# Reworking a nanobody against a bacteriocin immunity protein

The target is a bacteriocin immunity protein from Lactobacillaceae.

Target sequence: MTKMEPSETLMQAIHTASQDEKVRSNSELMAILVKSAKQLKSTNNYHQVAADLNKSLQFWGMGHTDGPAAIDTLYQATINDTHGRAYQKLPTGLN

Starting nanobody, the first template: QVKLEESGGGSVQAGGSLRLSCAASGHGQYDAIIGWFRQVPGKEREGVARILLADGLIWYADSVRDRFTISQDNAKNTVYLQMNSLKLEDTAIYYCTLTHWPFHFSRGAKEVWGQGTQVTVSS

In silico complex, binder last:
Amino acid sequence: MTKMEPSETLMQAIHTASQDEKVRSNSELMAILVKSAKQLKSTNNYHQVAADLNKSLQFWGMGHTDGPAAIDTLYQATINDTHGRAYQKLPTGLN
Amino acid sequence: QVKLEESGGGSVQAGGSLRLSCAASGHGQYDAIIGWFRQVPGKEREGVARILLADGLIWYADSVRDRFTISQDNAKNTVYLQMNSLKLEDTAIYYCTLTHWPFHFSRGAKEVWGQGTQVTVSS
């Protein structure tokens, strides 16, 4: 069994999200994913691709009150690979 | 509990300006996304402008870009929306909103909504 490289893990996350029906029907989200996939193929700095994808997903999300649940999974993958991670804090119990 | 205190709003002639403010308390140790959605009665709410307090990332709806400016005062946990060059179509109820997540990256996350402020633009 070959150990998956971090860039292969990120590419798999992008592909998985792109297969979701709600994502596929959203042209803005698909454009984000395609751009990130192309960048990942062309660079050895997968941290930068993850950071850029994280920002793009946040920007899209800031304008919408809902969205495909598949994007939550992809967003989490971008946090693990992000260089300079301003958004790593997760909510703890809200009391 | 998160609590939003809204102020500003009112009536103005087209081409005029208004400034809305929203003070958030009780959001504690979490970063927050604060901003405004607006609603014309009988229509769906639409986003207007939002800011992520931690790094200043700002989003504007295309219809308000270059006319509205969102800003923050970190010392007061307050966000301001400067609305310039107002148009008739900007007439709506403006709701301050707050969440700790980008939209709903976590199922069940809820936005906190203010009570709403009427903005009326007349010719």

Every structure and every binding effect below is computed, not measured, and any of them could be mistaken. Residues are numbered sequentially along each chain as shown.

## Trial 1: F103G/H104L

Two neighbors in CDR3 change together. In the template, the binder's Phe103 lies against the target's Gly61, while His104 only grazes Asp72. What happens when the first loses its side chain and the second becomes greasy?

Result: predicted affinity falls, and the template stays as it was. The model finds no reliable placement for the variant, so its new contacts cannot be read. Glycine has no side chain to cover Gly61, which may be part of the cost, but the two replacements are not separated.

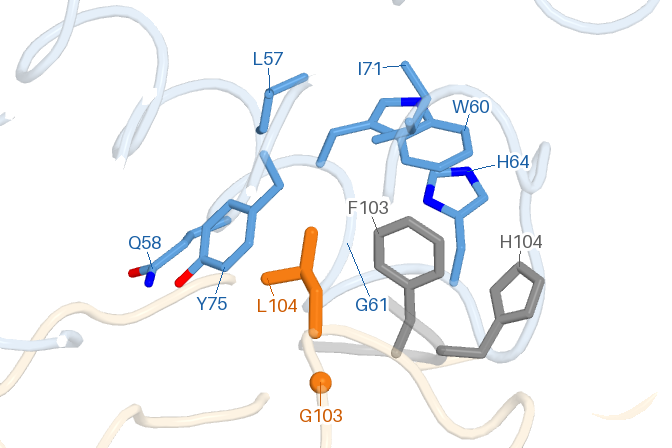
Close-up of F103G and H104L, the variant laid onto the earlier pose, with the old side chains gray, the new ones orange and target residues including Gly61, Gln58 and Tyr75 blue. Here and below, any dashes link polar atoms that lie close in one sampled model; the description keeps to bonds found in a majority of the models.

## Trial 2: I51K/L52Y/W59V/F103L

Three of these positions are in CDR2. Ile51 lightly touches the target's Met62, and Leu52 lightly touches Gln58 and Met62. Trp59 covers Phe59, Met62 and Gly63. In CDR3, Phe103 again sits on Gly61. How does the template fare with all four replaced?

Result: it loses ground, as predicted affinity falls and the replacements are dropped. No dependable pose emerges. Valine is much smaller than tryptophan and has no aromatic ring, so cover over Phe59 and Met62 may shrink. With four replacements at once, that remains a guess.

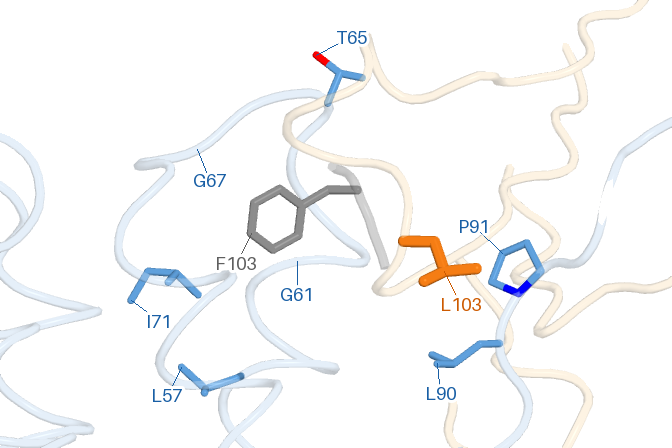
Close-up of F103L, the variant laid onto the earlier pose, with target residues including Gly61, Leu57 and Ile71 drawn.

## Trial 3: L52F/A54R/W101E/G108L

Leu52 has its light touch on the target's Gln58 and Met62, and Trp101 in CDR3 rests against Leu90 and Pro91. Ala54 and Gly108 make no lasting contact. Can the template gain from a larger ring at 52, charges at 54 and 101, and a greasy side chain at 108?

Result: predicted affinity rises, and this variant becomes the template. The binder shifts on the target. Phe52 now lies against Met62, and Arg54 brushes Tyr87, while Glu101 and Leu108 hold nothing lasting. Elsewhere, Phe105 gains contact with Gly61 and a backbone-to-backbone hydrogen bond with Gly67, as Phe103 leaves Gly61. The larger aromatic side chain at 52 plausibly helps against Met62, though the four replacements share the credit.

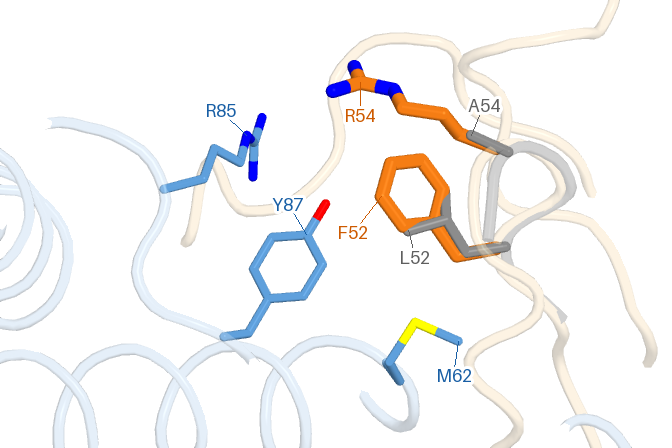
Close-up of L52F and A54R, the old binder laid onto the new pose, with the target's Met62, Arg85 and Tyr87 drawn.

## Trial 4: G28T/I33V/H104I/R107G

In CDR1, Gly28 is idle and Ile33 sits on the target's Met62. In CDR3, His104 grazes Asp72 and Arg107 grazes Asp66. Does trimming 33 and 107 while changing 28 and 104 help or hurt?

Result: this set is carried forward, with predicted affinity rising. Yet the direct contacts hardly improve: Val33 touches Met62 only lightly, Ile104 still grazes Asp72, Gly107 grazes Thr65, and Thr28 is idle. The one clear gain is the binder's Leu57 meeting the target's Phe59. These contacts do not explain the rise.

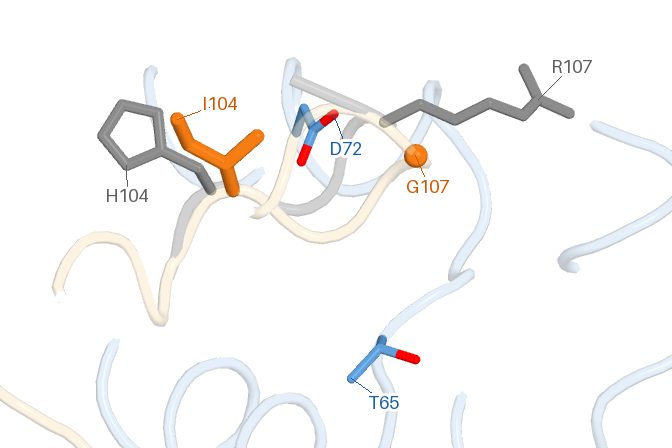
Close-up of H104I and R107G, the old binder laid onto the new pose, with the target's Thr65 and Asp72 drawn.

## Trial 5: S106K

Ser106, in CDR3, rests against the target's Ala69 and is hydrogen-bonded to Asp72 through both its backbone and its side chain. Would a long, positively charged lysine do better beside that aspartate?

Result: predicted affinity falls sharply, so Ser106 stays. The model cannot place the variant with any assurance. Opposite charge is evidently not enough here; lysine's greater size may be hard to fit where serine sat.

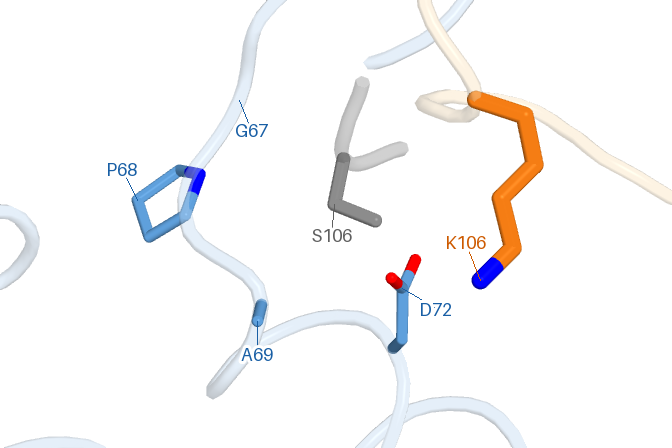
Close-up of S106K, the variant laid onto the earlier pose, with the target's Gly67, Pro68, Ala69 and Asp72 drawn.

## Trial 6: D31I/W59V

Asp31 in CDR1 has no lasting partner. Trp59 still covers the target's Phe59, Met62 and Gly63. What follows if both become branched, greasy residues?

Result: a sharp fall in predicted affinity, and the template is kept. The binder adopts a different pose, in which Ile31 meets Leu90 and Val59 touches Gln58, Phe59 and Met62. Val59 therefore still has neighbors, but its smaller side chain may offer them less surface than tryptophan did. The share owed to D31I is unknown.

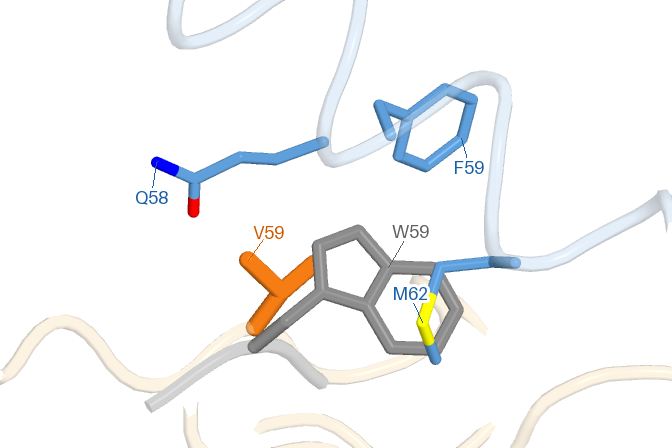
Close-up of W59V, the old binder laid onto the new pose, with the target's Gln58, Phe59 and Met62 drawn.

## Trial 7: D31I/L57Q

D31I returns with a different partner. The binder's Leu57, in CDR2, lies against the target's Phe59 and Met62, and Asp31 is still without a contact. Can a polar glutamine take leucine's place?

Result: the variant is rejected, its predicted affinity falling sharply. No trustworthy pose is available. Glutamine is a poorer match than leucine for the nonpolar Phe59 and Met62, which may contribute, but D31I could be responsible too.

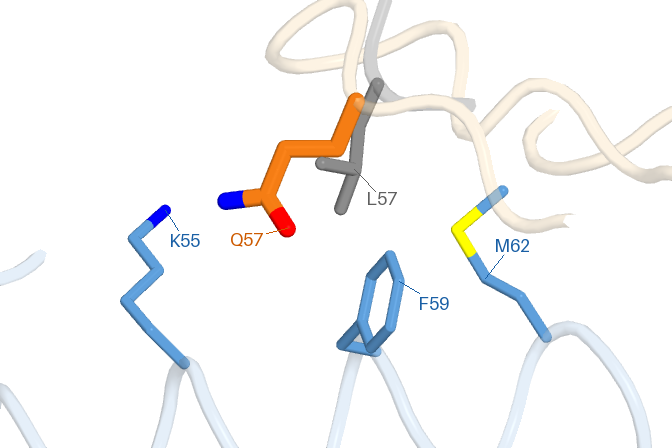
Close-up of L57Q, the variant laid onto the earlier pose, with the target's Lys55, Phe59 and Met62 drawn.

## Trial 8: P102I/S106K

Lysine is tried again at 106, now alongside a replacement at Pro102, which has no lasting contact in the template. Ser106 still has its hydrogen bonds to the target's Asp72 and its contact with Ala69. Does the company of Ile102 change the answer for lysine?

Result: it does, since predicted affinity rises and the pair enters the template. The pose shifts. Lys106 forms a salt bridge with Asp72, and the backbone of Ile102 hydrogen-bonds to Gln76. Val33 regains Met62, Glu101 hydrogen-bonds to Gln58, and Phe52 moves from Met62 to Gln58, while Phe103 gives up Gln58 and Tyr75. S106K alone fails from this same template, so the lysine seems to need Ile102 before its charge can pay off.

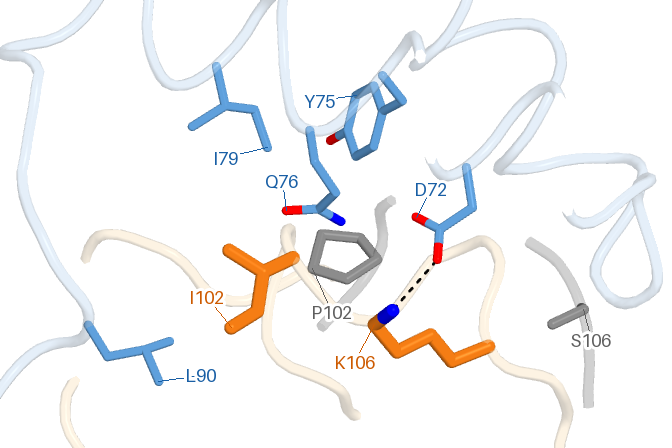
Close-up of P102I and S106K, the old binder laid onto the new pose, with target residues including Asp72, Tyr75 and Gln76 drawn.

## Trial 9: D55E/W59N/H100M/I104S

The binder's Asp55 forms a salt bridge with the target's Lys55. Trp59 covers Phe59, Met62 and Gly63, His100 grazes Pro91, and Ile104 now lies against Gly61. How well does the template tolerate changes at all four?

Result: poorly, with predicted affinity dropping sharply and the template unchanged. The computed pose is too uncertain to interpret. Asparagine is small and polar where tryptophan met Phe59 and Met62, a likely handicap, though no single replacement can be blamed.

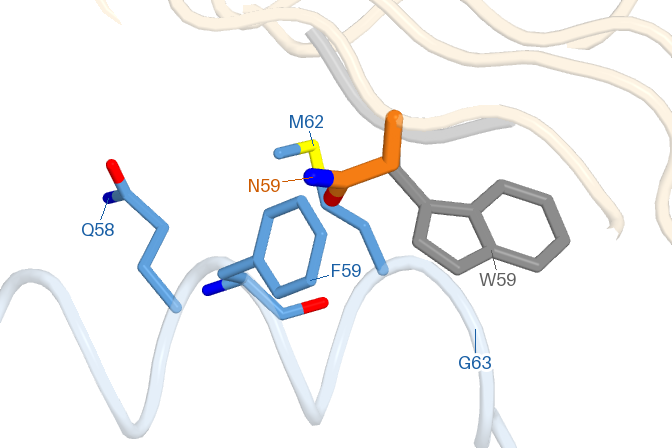
Close-up of W59N, the variant laid onto the earlier pose, with the target's Gln58, Phe59, Met62 and Gly63 drawn.

## Trial 10: E101V/K106N

Glu101 hydrogen-bonds to the target's Gln58, and its backbone hydrogen-bonds to Tyr75. Lys106 has its salt bridge with Asp72. What if both charged side chains become neutral?

Result: predicted affinity falls sharply, and both charges stay in the template. No firm pose replaces the old one. Neutral asparagine cannot form a salt bridge with Asp72, which may account for some of the loss; E101V may account for the rest.

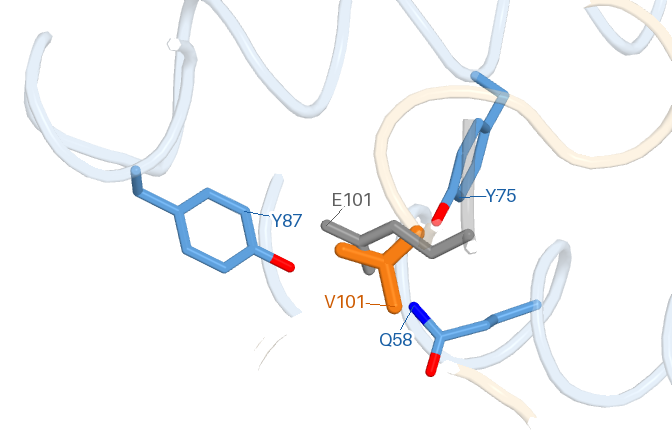
Close-up of E101V, with the target's Gln58, Tyr75 and Tyr87 drawn.

## Trial 11: I104Q

A single replacement tests Ile104, which lies against the target's Gly61. Is a polar side chain acceptable here?

Result: apparently not. Predicted affinity falls sharply, and the template keeps Ile104. The pose is unreliable, but nothing else was altered, so the loss belongs to this replacement. Polar glutamine probably suits this spot less well than greasy isoleucine.

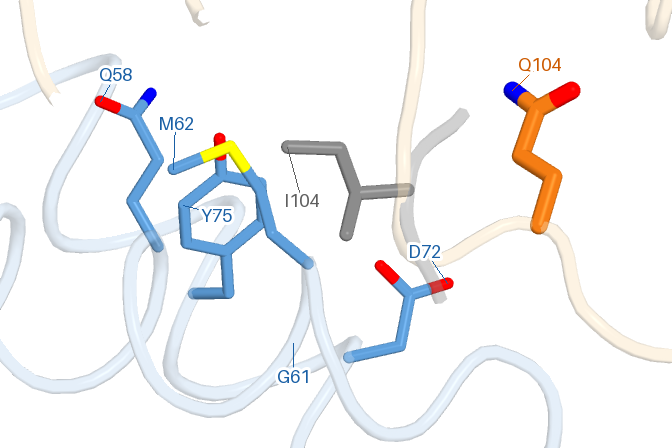
Close-up of I104Q, the variant laid onto the earlier pose, with target residues including Gly61, Gln58 and Met62 drawn.

## Trial 12: V33I/F52L/R54H/I102P

Val33 rests on the target's Met62 and Phe52 on Gln58. Arg54 is free of contacts, and the backbone of Ile102 hydrogen-bonds to Gln76. Three of these replacements restore the starting residue, and histidine at 54 is new. Does the template accept them?

Result: no; predicted affinity falls sharply and none is kept. The variant has no well-defined pose. Leucine is smaller than phenylalanine and not aromatic, so contact with Gln58 may suffer, but the four effects cannot be told apart.

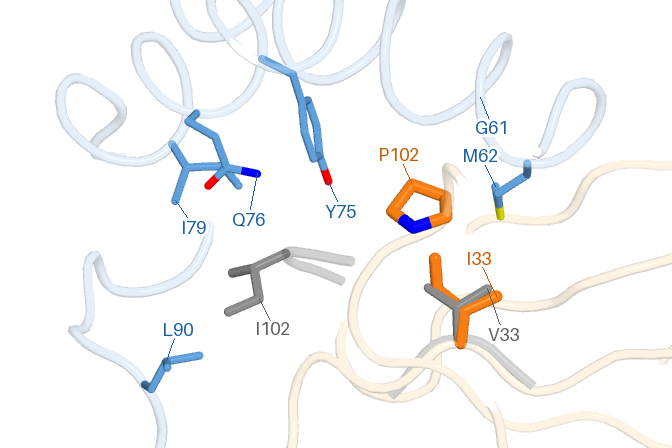
Close-up of V33I and I102P, the variant laid onto the earlier pose, with target residues including Met62, Tyr75 and Gln76 drawn.

## Trial 13: E111Y

Glu111, near the end of CDR3, has no lasting contact in the template. Could an aromatic side chain find something to do there?

Result: predicted affinity rises, and Tyr111 joins the template. It lies against the target's Thr65. Asp31 also gains a hydrogen bond to Tyr87, while Phe105 loses contact with the target's Leu57. The larger aromatic side chain probably helps by adding contact where glutamate had none.

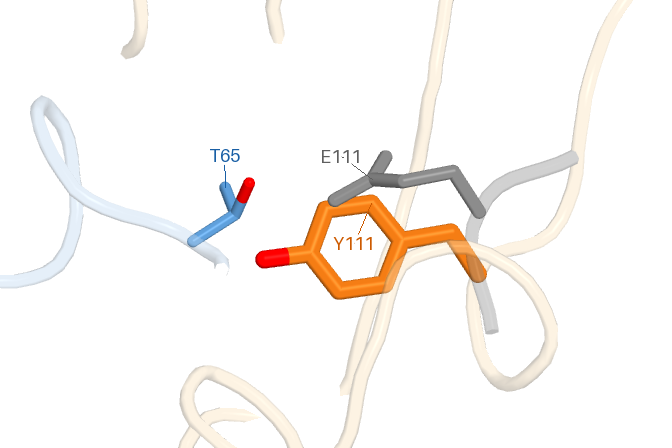
Close-up of E111Y, with the target's Thr65 drawn.

## Trial 14: Q29S/I34M

Both positions are in CDR1. Gln29 lightly touches the target's Leu94, and Ile34 touches nothing on the target. Does changing them matter?

Result: it does, as predicted affinity rises and the pair becomes part of the template. Neither Ser29 nor Met34 has a lasting contact. Ile104 gains Gln58, while Asp31 loses its hydrogen bond to Tyr87. These small changes do not clearly explain the gain, and the two replacements are not separated.

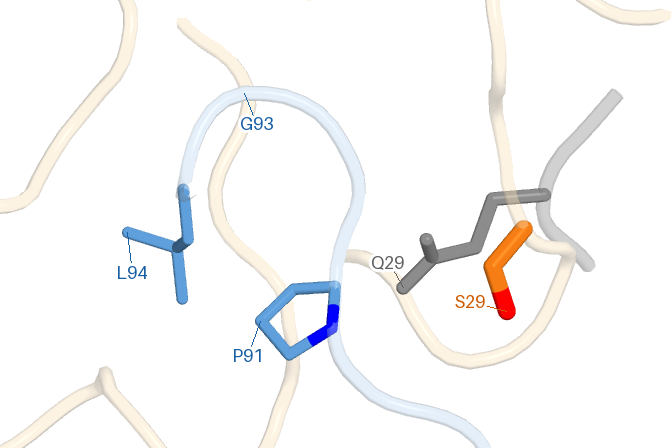
Close-up of Q29S, with the target's Pro91, Gly93 and Leu94 drawn.

## Trial 15: R54L

Arg54, in CDR2, has no lasting contact with the target. Is its charge worth keeping?

Result: predicted affinity holds about level, so the template stays as it was. Leu54 is as idle as Arg54, which fits a side chain that does little at the interface.

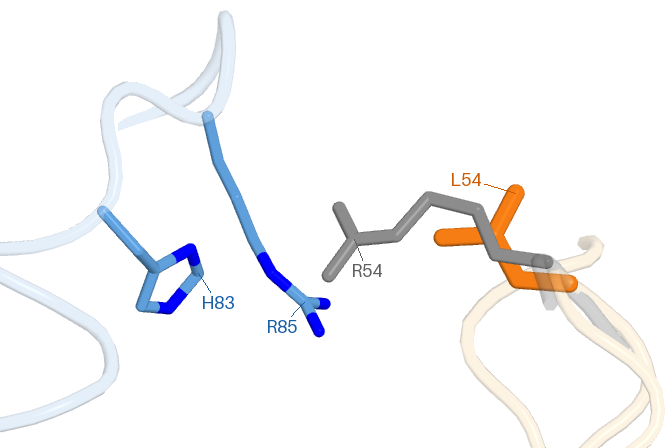
Close-up of R54L, with the target's His83 and Arg85 drawn.

## Trial 16: E101I

Glu101 now hydrogen-bonds to the target's Gln58 and His83, lies against Ile79, and has a backbone hydrogen bond to Tyr75. Would a greasy isoleucine serve as well?

Result: predicted affinity falls, and Glu101 remains. The pose shifts. Ile101 keeps the backbone bond to Tyr75 and touches Gln58 and Tyr87, while Ser29 and Asp31 pick up new contacts around Tyr87 and Gln88. In exchange, Val33 leaves Met62, and Phe52 and Ile104 leave Gln58. Isoleucine's side chain cannot hydrogen-bond, a likely reason for the loss.

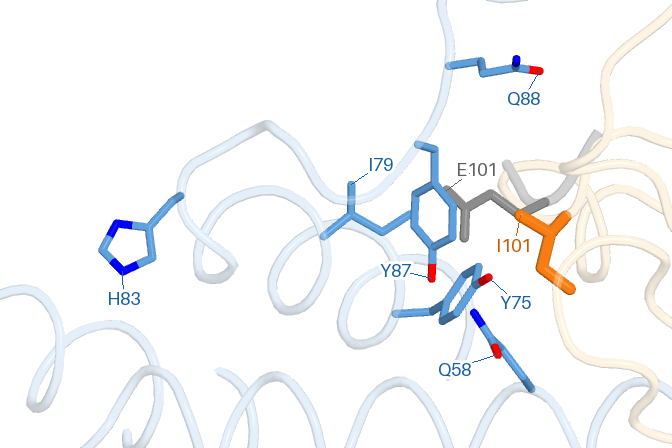
Close-up of E101I, with target residues including Gln58, Tyr75, His83 and Tyr87 drawn.

## The best design

The best design overall is the template set by Q29S/I34M in trial 14. Its predicted affinity is far higher than that of the starting nanobody.

Final sequence: QVKLEESGGGSVQAGGSLRLSCAASGHTSYDAVMGWFRQVPGKEREGVARIFLRDGLIWYADSVRDRFTISQDNAKNTVYLQMNSLKLEDTAIYYCTLTHEIFIFKGLAKYVWGQGTQVTVSS

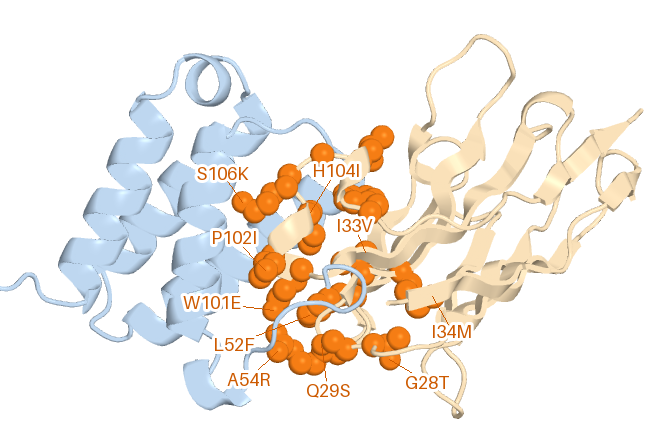
The whole final complex, with the target pale blue, the binder pale orange and the side chains that differ from the start shown as orange spheres.

## What this target wants from a binder

The predictions favor a greasy, partly aromatic CDR2 surface against the target's Gln58, Phe59 and Met62. Trp59, Leu57 and Phe52 supply it. Every set that replaces Trp59 loses, as does the one that puts glutamine at 57, but always with other replacements present. Arg50, never varied, hydrogen-bonds to the backbone of Met62.

CDR3 needs a more varied set of side chains. Position 104 favors isoleucine near Gly61 and Gln58, and the lone change to glutamine is costly. Position 101 favors glutamate, which can hydrogen-bond to Gln58 and His83. Position 106 favors a lysine facing Asp72, but only with Ile102 alongside has it paid off. Tyr111 adds useful contact at Thr65. Phe105, also never varied, touches several target residues, among them Trp60, Ile71 and Tyr75.

The predictions advise against polar replacements at greasy contacts and against removing the charges at 101 and 106. Isoleucine at 31 appears in two losing pairs, so it is suspect but not proven harmful. Position 54 looks free to vary, at least between arginine and leucine.